Target, a DUF465 domain-containing protein from Alphaproteobacteria: MGFELSPEEIEAFTAELARLREEHRDLDSAIDALERMGAINQIQVQRLKKRKLYLKDRITQIEDALTPDIIA

Starting binder, a 124-residue nanobody (VHH): QVQLVESGGGLVQAGGSLRLSCAASGRTSSIVGMGWFRRAPGKEREFVATILVTYGLTFYTDSVKGRFTISRDHAKNTVSLQMNSLRPEDTAVYYCAAVVLLNPDNPTDQRVYWGQGTRVTVSA

Computed backbone of the complex, before any changes:
Amino acid sequence: MGFELSPEEIEAFTAELARLREEHRDLDSAIDALERMGAINQIQVQRLKKRKLYLKDRITQIEDALTPDIIA
Amino acid sequence: QVQLVESGGGLVQAGGSLRLSCAASGRTSSIVGMGWFRRAPGKEREFVATILVTYGLTFYTDSVKGRFTISRDHAKNTVSLQMNSLRPEDTAVYYCAAVVLLNPDNPTDQRVYWGQGTRVTVSA
Repeated sequence: MGFELSPEEIEAFTAELARLREEHRDLDSAIDALERMGAINQIQVQRLKKRKLYLKDRITQIEDALTPDIIA
Repeated sequence: QVQLVESGGGLVQAGGSLRLSCAASGRTSSIVGMGWFRRAPGKEREFVATILVTYGLTFYTDSVKGRFTISRDHAKNTVSLQMNSLRPEDTAVYYCAAVVLLNPDNPTDQRVYWGQGTRVTVSA
């Protein structure tokens, strides 16, 4: 038995998910651009890669909240 | 396609300043970032500075930090490099580059376009 989300909560999570997915895609593009320009192997790029991983984890958490686990 | 035209190069004494400009034309809406590279006589081309659309992030090579500032004009499609406290070792041909996203559904499907370069000479 999970906690039921209100329509307003579902709307908020869905909007946040869209924002996070866009940011993740933009960051992916940014990291690739830095690599193509040969600018890179600096601490700043590693920080961007860590933020990309953080965004992926957040996306997964919200996806799970919107799609309850039906197993066990 | 994207075309890049640099301007603002010239001769300046050490300690002086120059402002380089790069105008992009063509399919500029897909630009992910723009930057500056330089090639000194007898050396390989090296990264100088870049500005990305994402977060407005700027990156600089260590030797220019605190002296050079990259910016993007709100009129868009123009990137500038303000070069202060110039040194003879900054003497080079400076090239503008733009990274363009070719396919919005594949964020790593990108191409780099280069300008023809503008010469900067810093005399002792």

The site ran along a target helix from E23 to M37, through a loop at A39, and onto a second helix bearing Q44 and L48. Target A30, A33, L34 and M37 formed a nonpolar patch, bordered by the acidic D26, D28 and D32 and the basic R36. The nanobody's CDR2 stretched from target E23 to the second helix, CDR3 lay along target D28 to M37, and framework residues F37 and F47 met target M37 and A39.

All structures and outcomes here were computed, so each verdict came from a prediction and none from an experiment. Numbering is sequential along each chain and follows no antibody scheme. Every swap was in the binder, and each mutant was compared with the template, the best design up to that point.

## L52H

For L52H in CDR2, the model predicted impaired binding. The leucine had rested on target A30 and L34, whereas the histidine mutant could not be placed reliably on the target. A polar ring probably suited this nonpolar patch poorly.

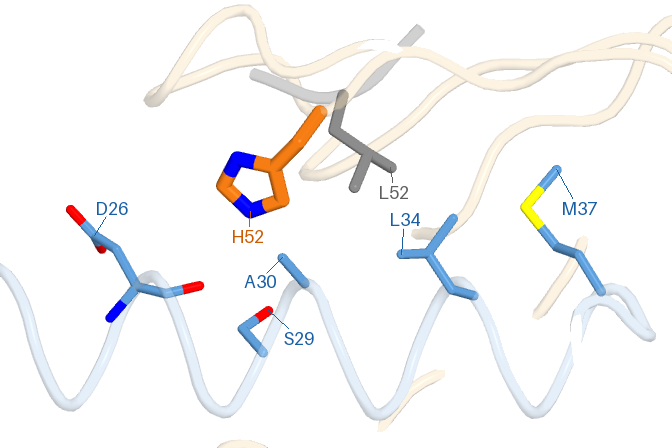
L52H near target D26, S29, A30, L34 and M37, with the old side chain gray, the new one orange and target residues blue. In every panel, a dashed line is a polar contact in that particular model; only those that persist from model to model count as bonds in the text.

## T54K

Next came T54K in CDR2, which helped predicted binding and entered the template. Threonine had touched target D26 and A30 and hydrogen-bonded to the D26 backbone. Lysine stayed against D26 and formed a salt bridge with it, and this pairing of opposite charges plausibly drove the gain. Binder Y55 also left target E23, giving up a hydrogen bond, and settled on A30, while binder V32 and F59 picked up target A33 and A39, respectively.

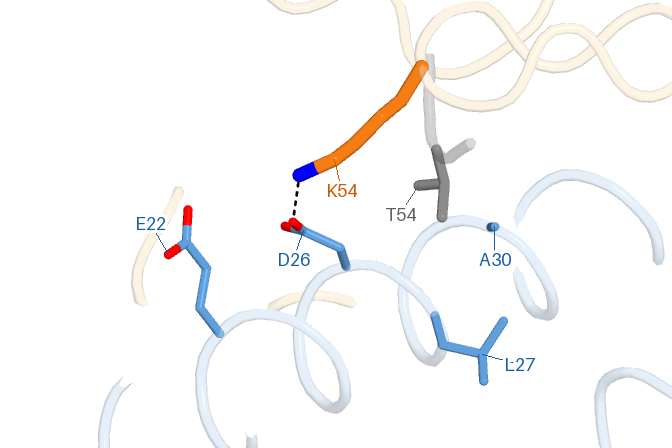
T54K with target E22, D26, L27 and A30.

## T58I

The takeaway for T58I in CDR2 was that modelled binding deteriorated. Threonine had only grazed target Q44, and isoleucine made no lasting contact. The cost may have been indirect: despite some new contacts elsewhere, binder V32, F47 and T50 lost their packing against target A33, G38 and M37, respectively.

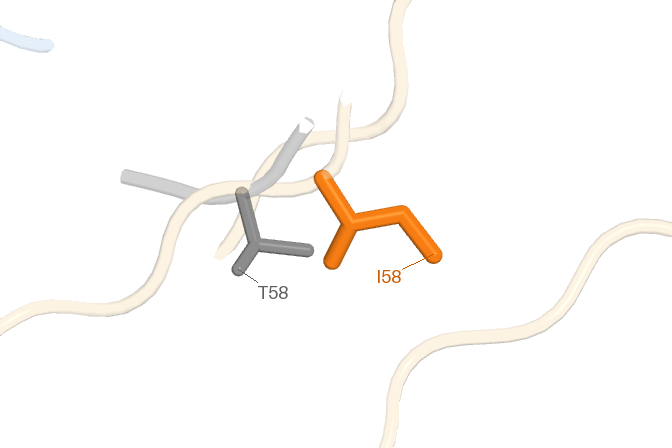
T58I, with no target residue near enough to be drawn.

## Y55L, L101E and T108G

The mutant combining Y55L in CDR2 with L101E and T108G in CDR3 was predicted to bind worse and was dropped. Position 55 moved from target A30 to L27. Binder E101 formed a salt bridge with target R25, where leucine had merely brushed S29. Glycine at 108 kept the backbone hydrogen bond to target R36 but lost the packing on D32. The new charge pair was evidently not enough, though no single swap could be blamed.

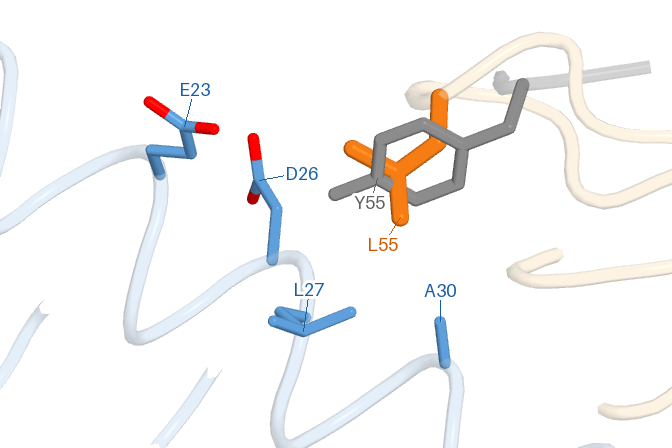
Y55L with target E23, D26, L27 and A30.

## L52E, T108Q and V112Q

With L52E in CDR2 and T108Q and V112Q in CDR3, the binder underperformed the template in prediction. Binder Q108 traded packing on target D32 for a hydrogen bond to D28, and binder Q112 traded packing on target R36 for a bond to its backbone. Glutamate at 52 still lay on target A30 and L34. Burying a charge there was a likely cost, although that swap was not tested alone.

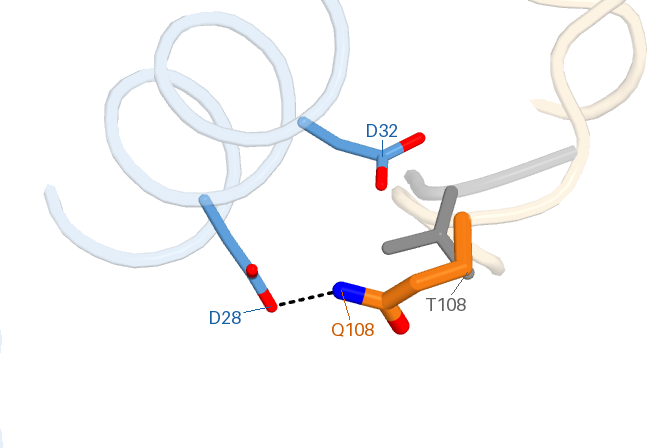
T108Q with target D28 and D32.

## T50R, V99F and P107Y

T50R in CDR2 with V99F and P107Y in CDR3 was computed to be strongly unfavorable. In the template, T50 had touched target M37, V99 had covered target A33 and M37, and P107 had sat on target D28 and S29. The mutant gave no trustworthy complex. All the replacements were bulkier, so crowding was a reasonable guess.

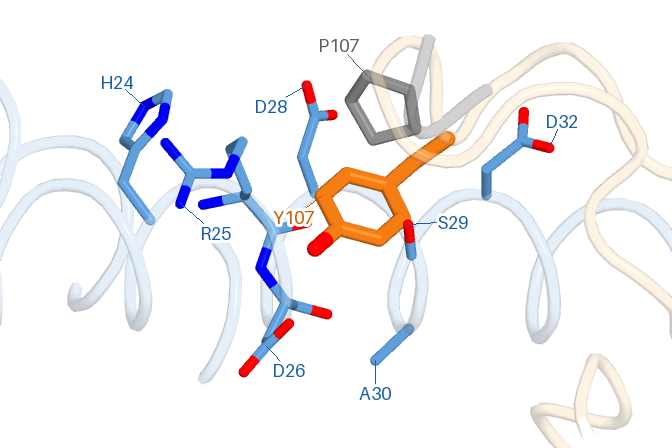
P107Y, laid onto the earlier design's pose, with target H24, R25, D26, D28, S29, A30 and D32.

## L52F

The model reported severely impaired binding for L52F in CDR2. Leucine had fitted against target A30 and L34, but with phenylalanine no dependable binding arrangement emerged. Being hydrophobic was apparently not sufficient here, and the rigid ring may have been too large for the space.

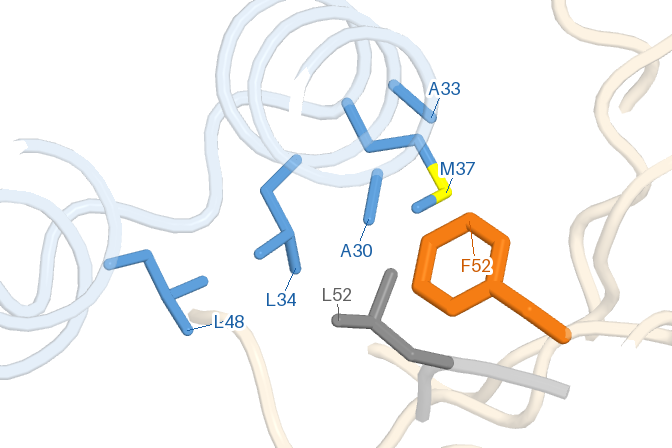
L52F with target A30, A33, L34, M37 and L48.

## L52M

Then came L52M, which badly hurt predicted binding. Methionine preserved the contacts with target A30 and L34, but binder Y55 lost target A30 and binder F59 lost target A39 and V45. A new salt bridge from binder K54 to target E22 and a backbone hydrogen bond from binder P104 to target R25 did not compensate. The longer side chain may have shifted how CDR2 sat.

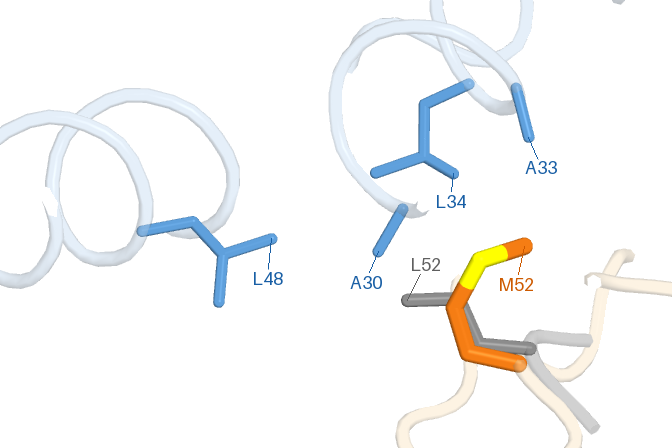
L52M with target A30, A33, L34 and L48.

## V32M

For V32M in CDR1, the upshot was weaker predicted binding. Valine had packed against target S29 and A33, while methionine only skimmed S29. CDR3 contacts changed too: binder Q110, for example, gained a hydrogen bond to target D32 but lost its bond to the A33 backbone. A compact side chain seemed to fit better so close to the helix.

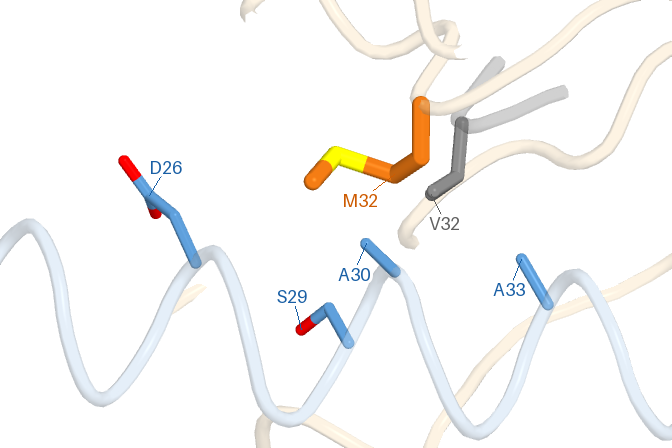
V32M with target D26, S29, A30 and A33.

## F59Y

The F59Y mutant, in CDR2, was expected to bind far worse and was set aside. Phenylalanine had spanned target L34, A39, Q44 and V45, where the helices and their connecting loop came together. Tyrosine retained only A39. Its added hydroxyl probably found neither room nor a polar partner in this largely nonpolar corner.

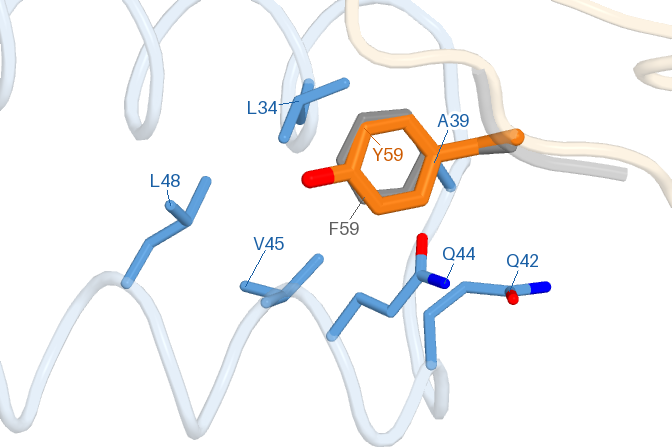
F59Y with target L34, A39, Q42, Q44, V45 and L48.

## Y55V

With Y55V in CDR2, the binder fell far behind the template in modelled binding. Valine touched target A30, as tyrosine had, and also reached D26. However, binder K54 lost its salt bridge to target D26, and binder V32 and F59 came away from target A33 and A39. These contacts had all arrived with T54K, suggesting that the tyrosine helped support that arrangement.

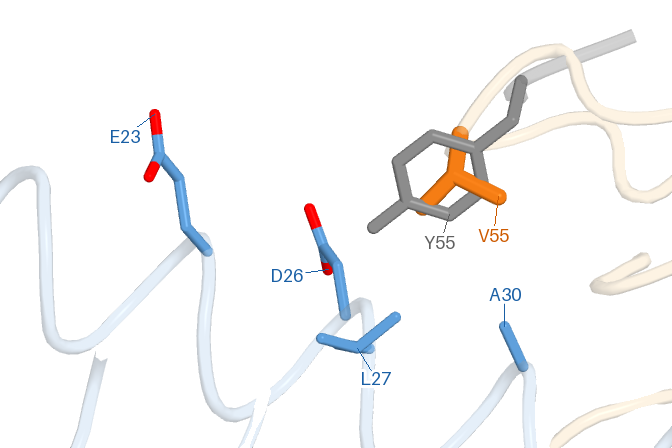
Y55V with target E23, D26, L27 and A30.

## P107L

P107L in CDR3 was highly unfavorable in prediction. Proline had lain against target D28 and S29, with a backbone hydrogen bond to S29, and the leucine mutant could not be positioned with any certainty. Because proline restricts the backbone, it may have held CDR3 in a shape that matched the helix.

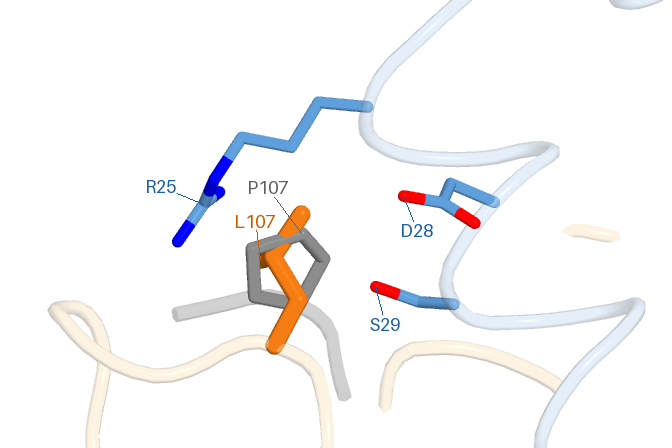
P107L with target R25, D28 and S29.

## Y55M, F59M and T108H

For Y55M and F59M in CDR2 with T108H in CDR3, the model gave essentially unaltered binding, and the template stayed as it was. Binder M55 touched target L27 instead of A30, and binder M59 kept target L34 and Q44 but lost A39 and V45. Histidine at 108 retained threonine's contacts and added hydrogen bonds to target D28 and D32. Gains in CDR3 may have offset losses in CDR2, but the effects could not be separated.

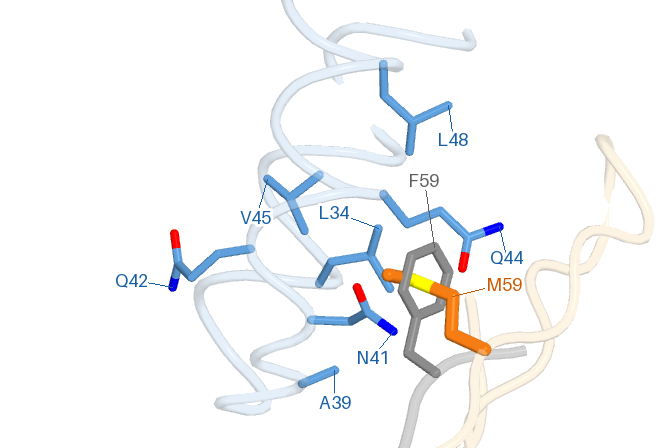
F59M with target L34, A39, N41, Q42, Q44, V45 and L48.

## T50I, L52I and V99Y

The next mutant joined T50I and L52I in CDR2 with V99Y in CDR3, and predicted binding suffered greatly. The original residues had together covered target A30, A33, L34 and M37. No reliable complex was obtained, leaving no new contacts to inspect. Added bulk or altered branching may have spoiled the fit over this patch.

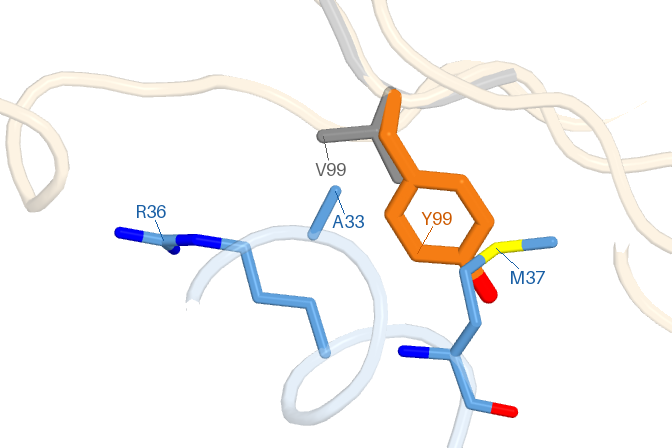
V99Y, laid onto the earlier design's pose, with target A33, R36 and M37.

## F59N

The verdict on F59N in CDR2 was that computed binding deteriorated sharply. Phenylalanine had contacted target L34, A39, Q44 and V45, whereas the asparagine mutant found no convincing position on the target. A small polar amide presumably could not replace the ring's broad nonpolar surface.

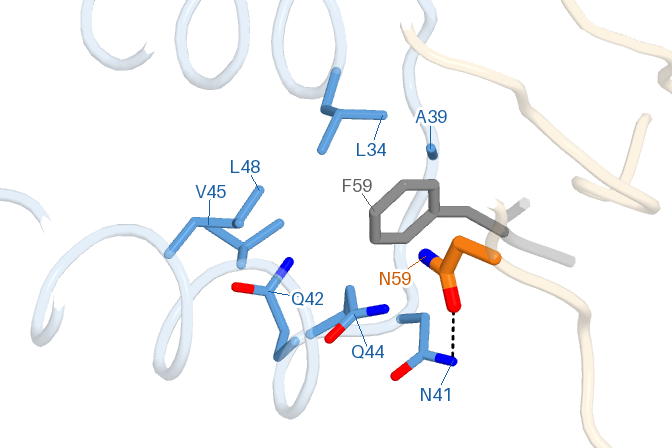
F59N with target L34, A39, N41, Q42, Q44, V45 and L48.

## G33A

The G33A mutant, in CDR1, was predicted to bind better and became the template, retaining K54. Glycine had made no stable contact, and the new alanine only brushed the target's own A33. So light a touch did not explain the gain. The methyl group may have filled a small gap or steadied the binder's backbone.

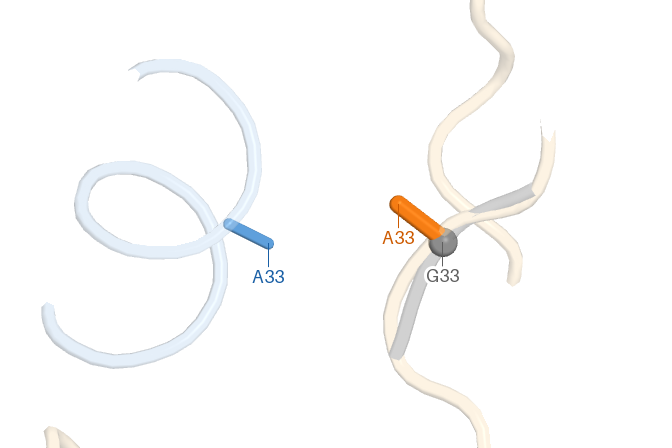
Binder swap G33A with the target's A33.

## L52I

With L52I alone in CDR2, the binder trailed the new template in predicted binding. Isoleucine kept target L34 but lost A30. Binder T58 also lost a backbone hydrogen bond to target Q44, and binder F59 lost target A39. Since leucine and isoleucine are isomers, the result pointed to shape as a requirement at this position.

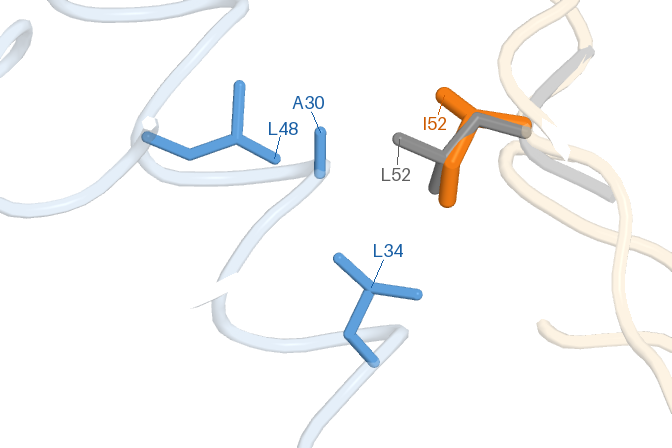
L52I with target A30, L34 and L48.

## A98F, T108H and V112R

The CDR3 combination of A98F, T108H and V112R was computed to be favorable, and all three swaps entered the template. Histidine again added hydrogen bonds to target D28 and D32. Valine at 112 had touched only target R36, while arginine packed on both R36 and M37 and hydrogen-bonded to the R36 backbone. Position 98 had no persistent target contact before or after, and binder V32 lost target S29. The new contacts offered a plausible explanation, but the credit belonged to the set.

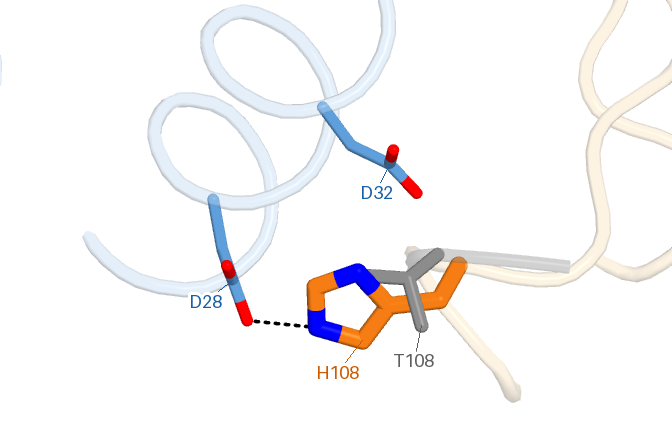
T108H with target D28 and D32.

## Y55L

For Y55L alone in CDR2, the model predicted greatly impaired binding. In this template, tyrosine had packed on target A30 and hydrogen-bonded to the L27 backbone. Leucine, lacking the hydroxyl, made only glancing contact with either, and binder P107 lost its backbone bond to target S29. Tyrosine's reach and polar tip both seemed useful.

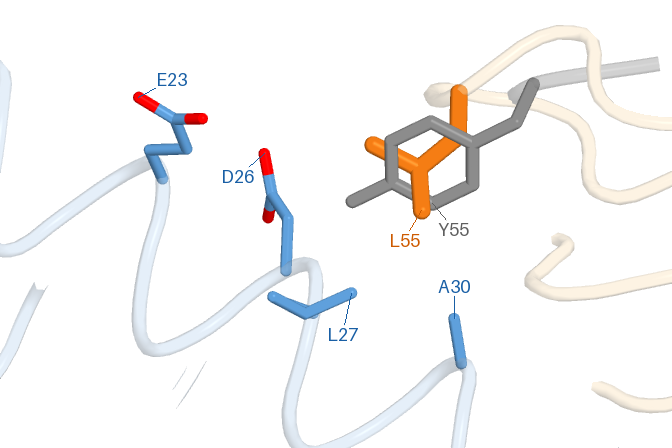
Y55L with target E23, D26, L27 and A30.

## The resulting design and the target's preferences

The best design carried T54K, G33A, A98F, T108H and V112R, and was predicted to bind far better than the start.

Its sequence: QVQLVESGGGLVQAGGSLRLSCAASGRTSSIVAMGWFRRAPGKEREFVATILVKYGLTFYTDSVKGRFTISRDHAKNTVSLQMNSLRPEDTAVYYCAFVVLLNPDNPHDQRRYWGQGTRVTVSA

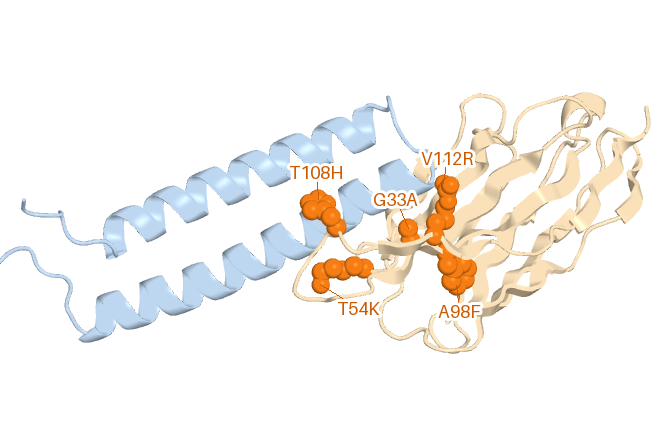
The whole final complex, with the target pale blue, the binder pale orange and side chains that differ from the start as orange spheres.

The predictions favored a closely fitted nonpolar core. Binder L52, on target A30 and L34, outranked histidine, phenylalanine, methionine and isoleucine. Binder F59, against target L34, A39, Q44 and V45, far outranked tyrosine and asparagine, while methionine was tolerated in the one combination tried. Compact binder residues V32, A33, T50 and V99 suited the surface around target A33 and M37, with framework F37 and F47 covering target M37 to A39.

Around that core, the predictions favored cationic or hydrogen-bonding side chains: lysine at 54 for target D26, tyrosine at 55 for target A30 and the L27 backbone, and, as part of a set with F98, histidine at 108 for target D28 and D32 and arginine at 112 for the target R36 backbone. Proline was preferred at 107, and binder Q110, never varied, hydrogen-bonded to target S29, A33 and R36. The changes to avoid, by these predictions, were adding bulk or polarity over the nonpolar patch beyond the methyl of G33A, replacing Y55 with a shorter branched residue, and giving up core packing for a salt bridge at the rim.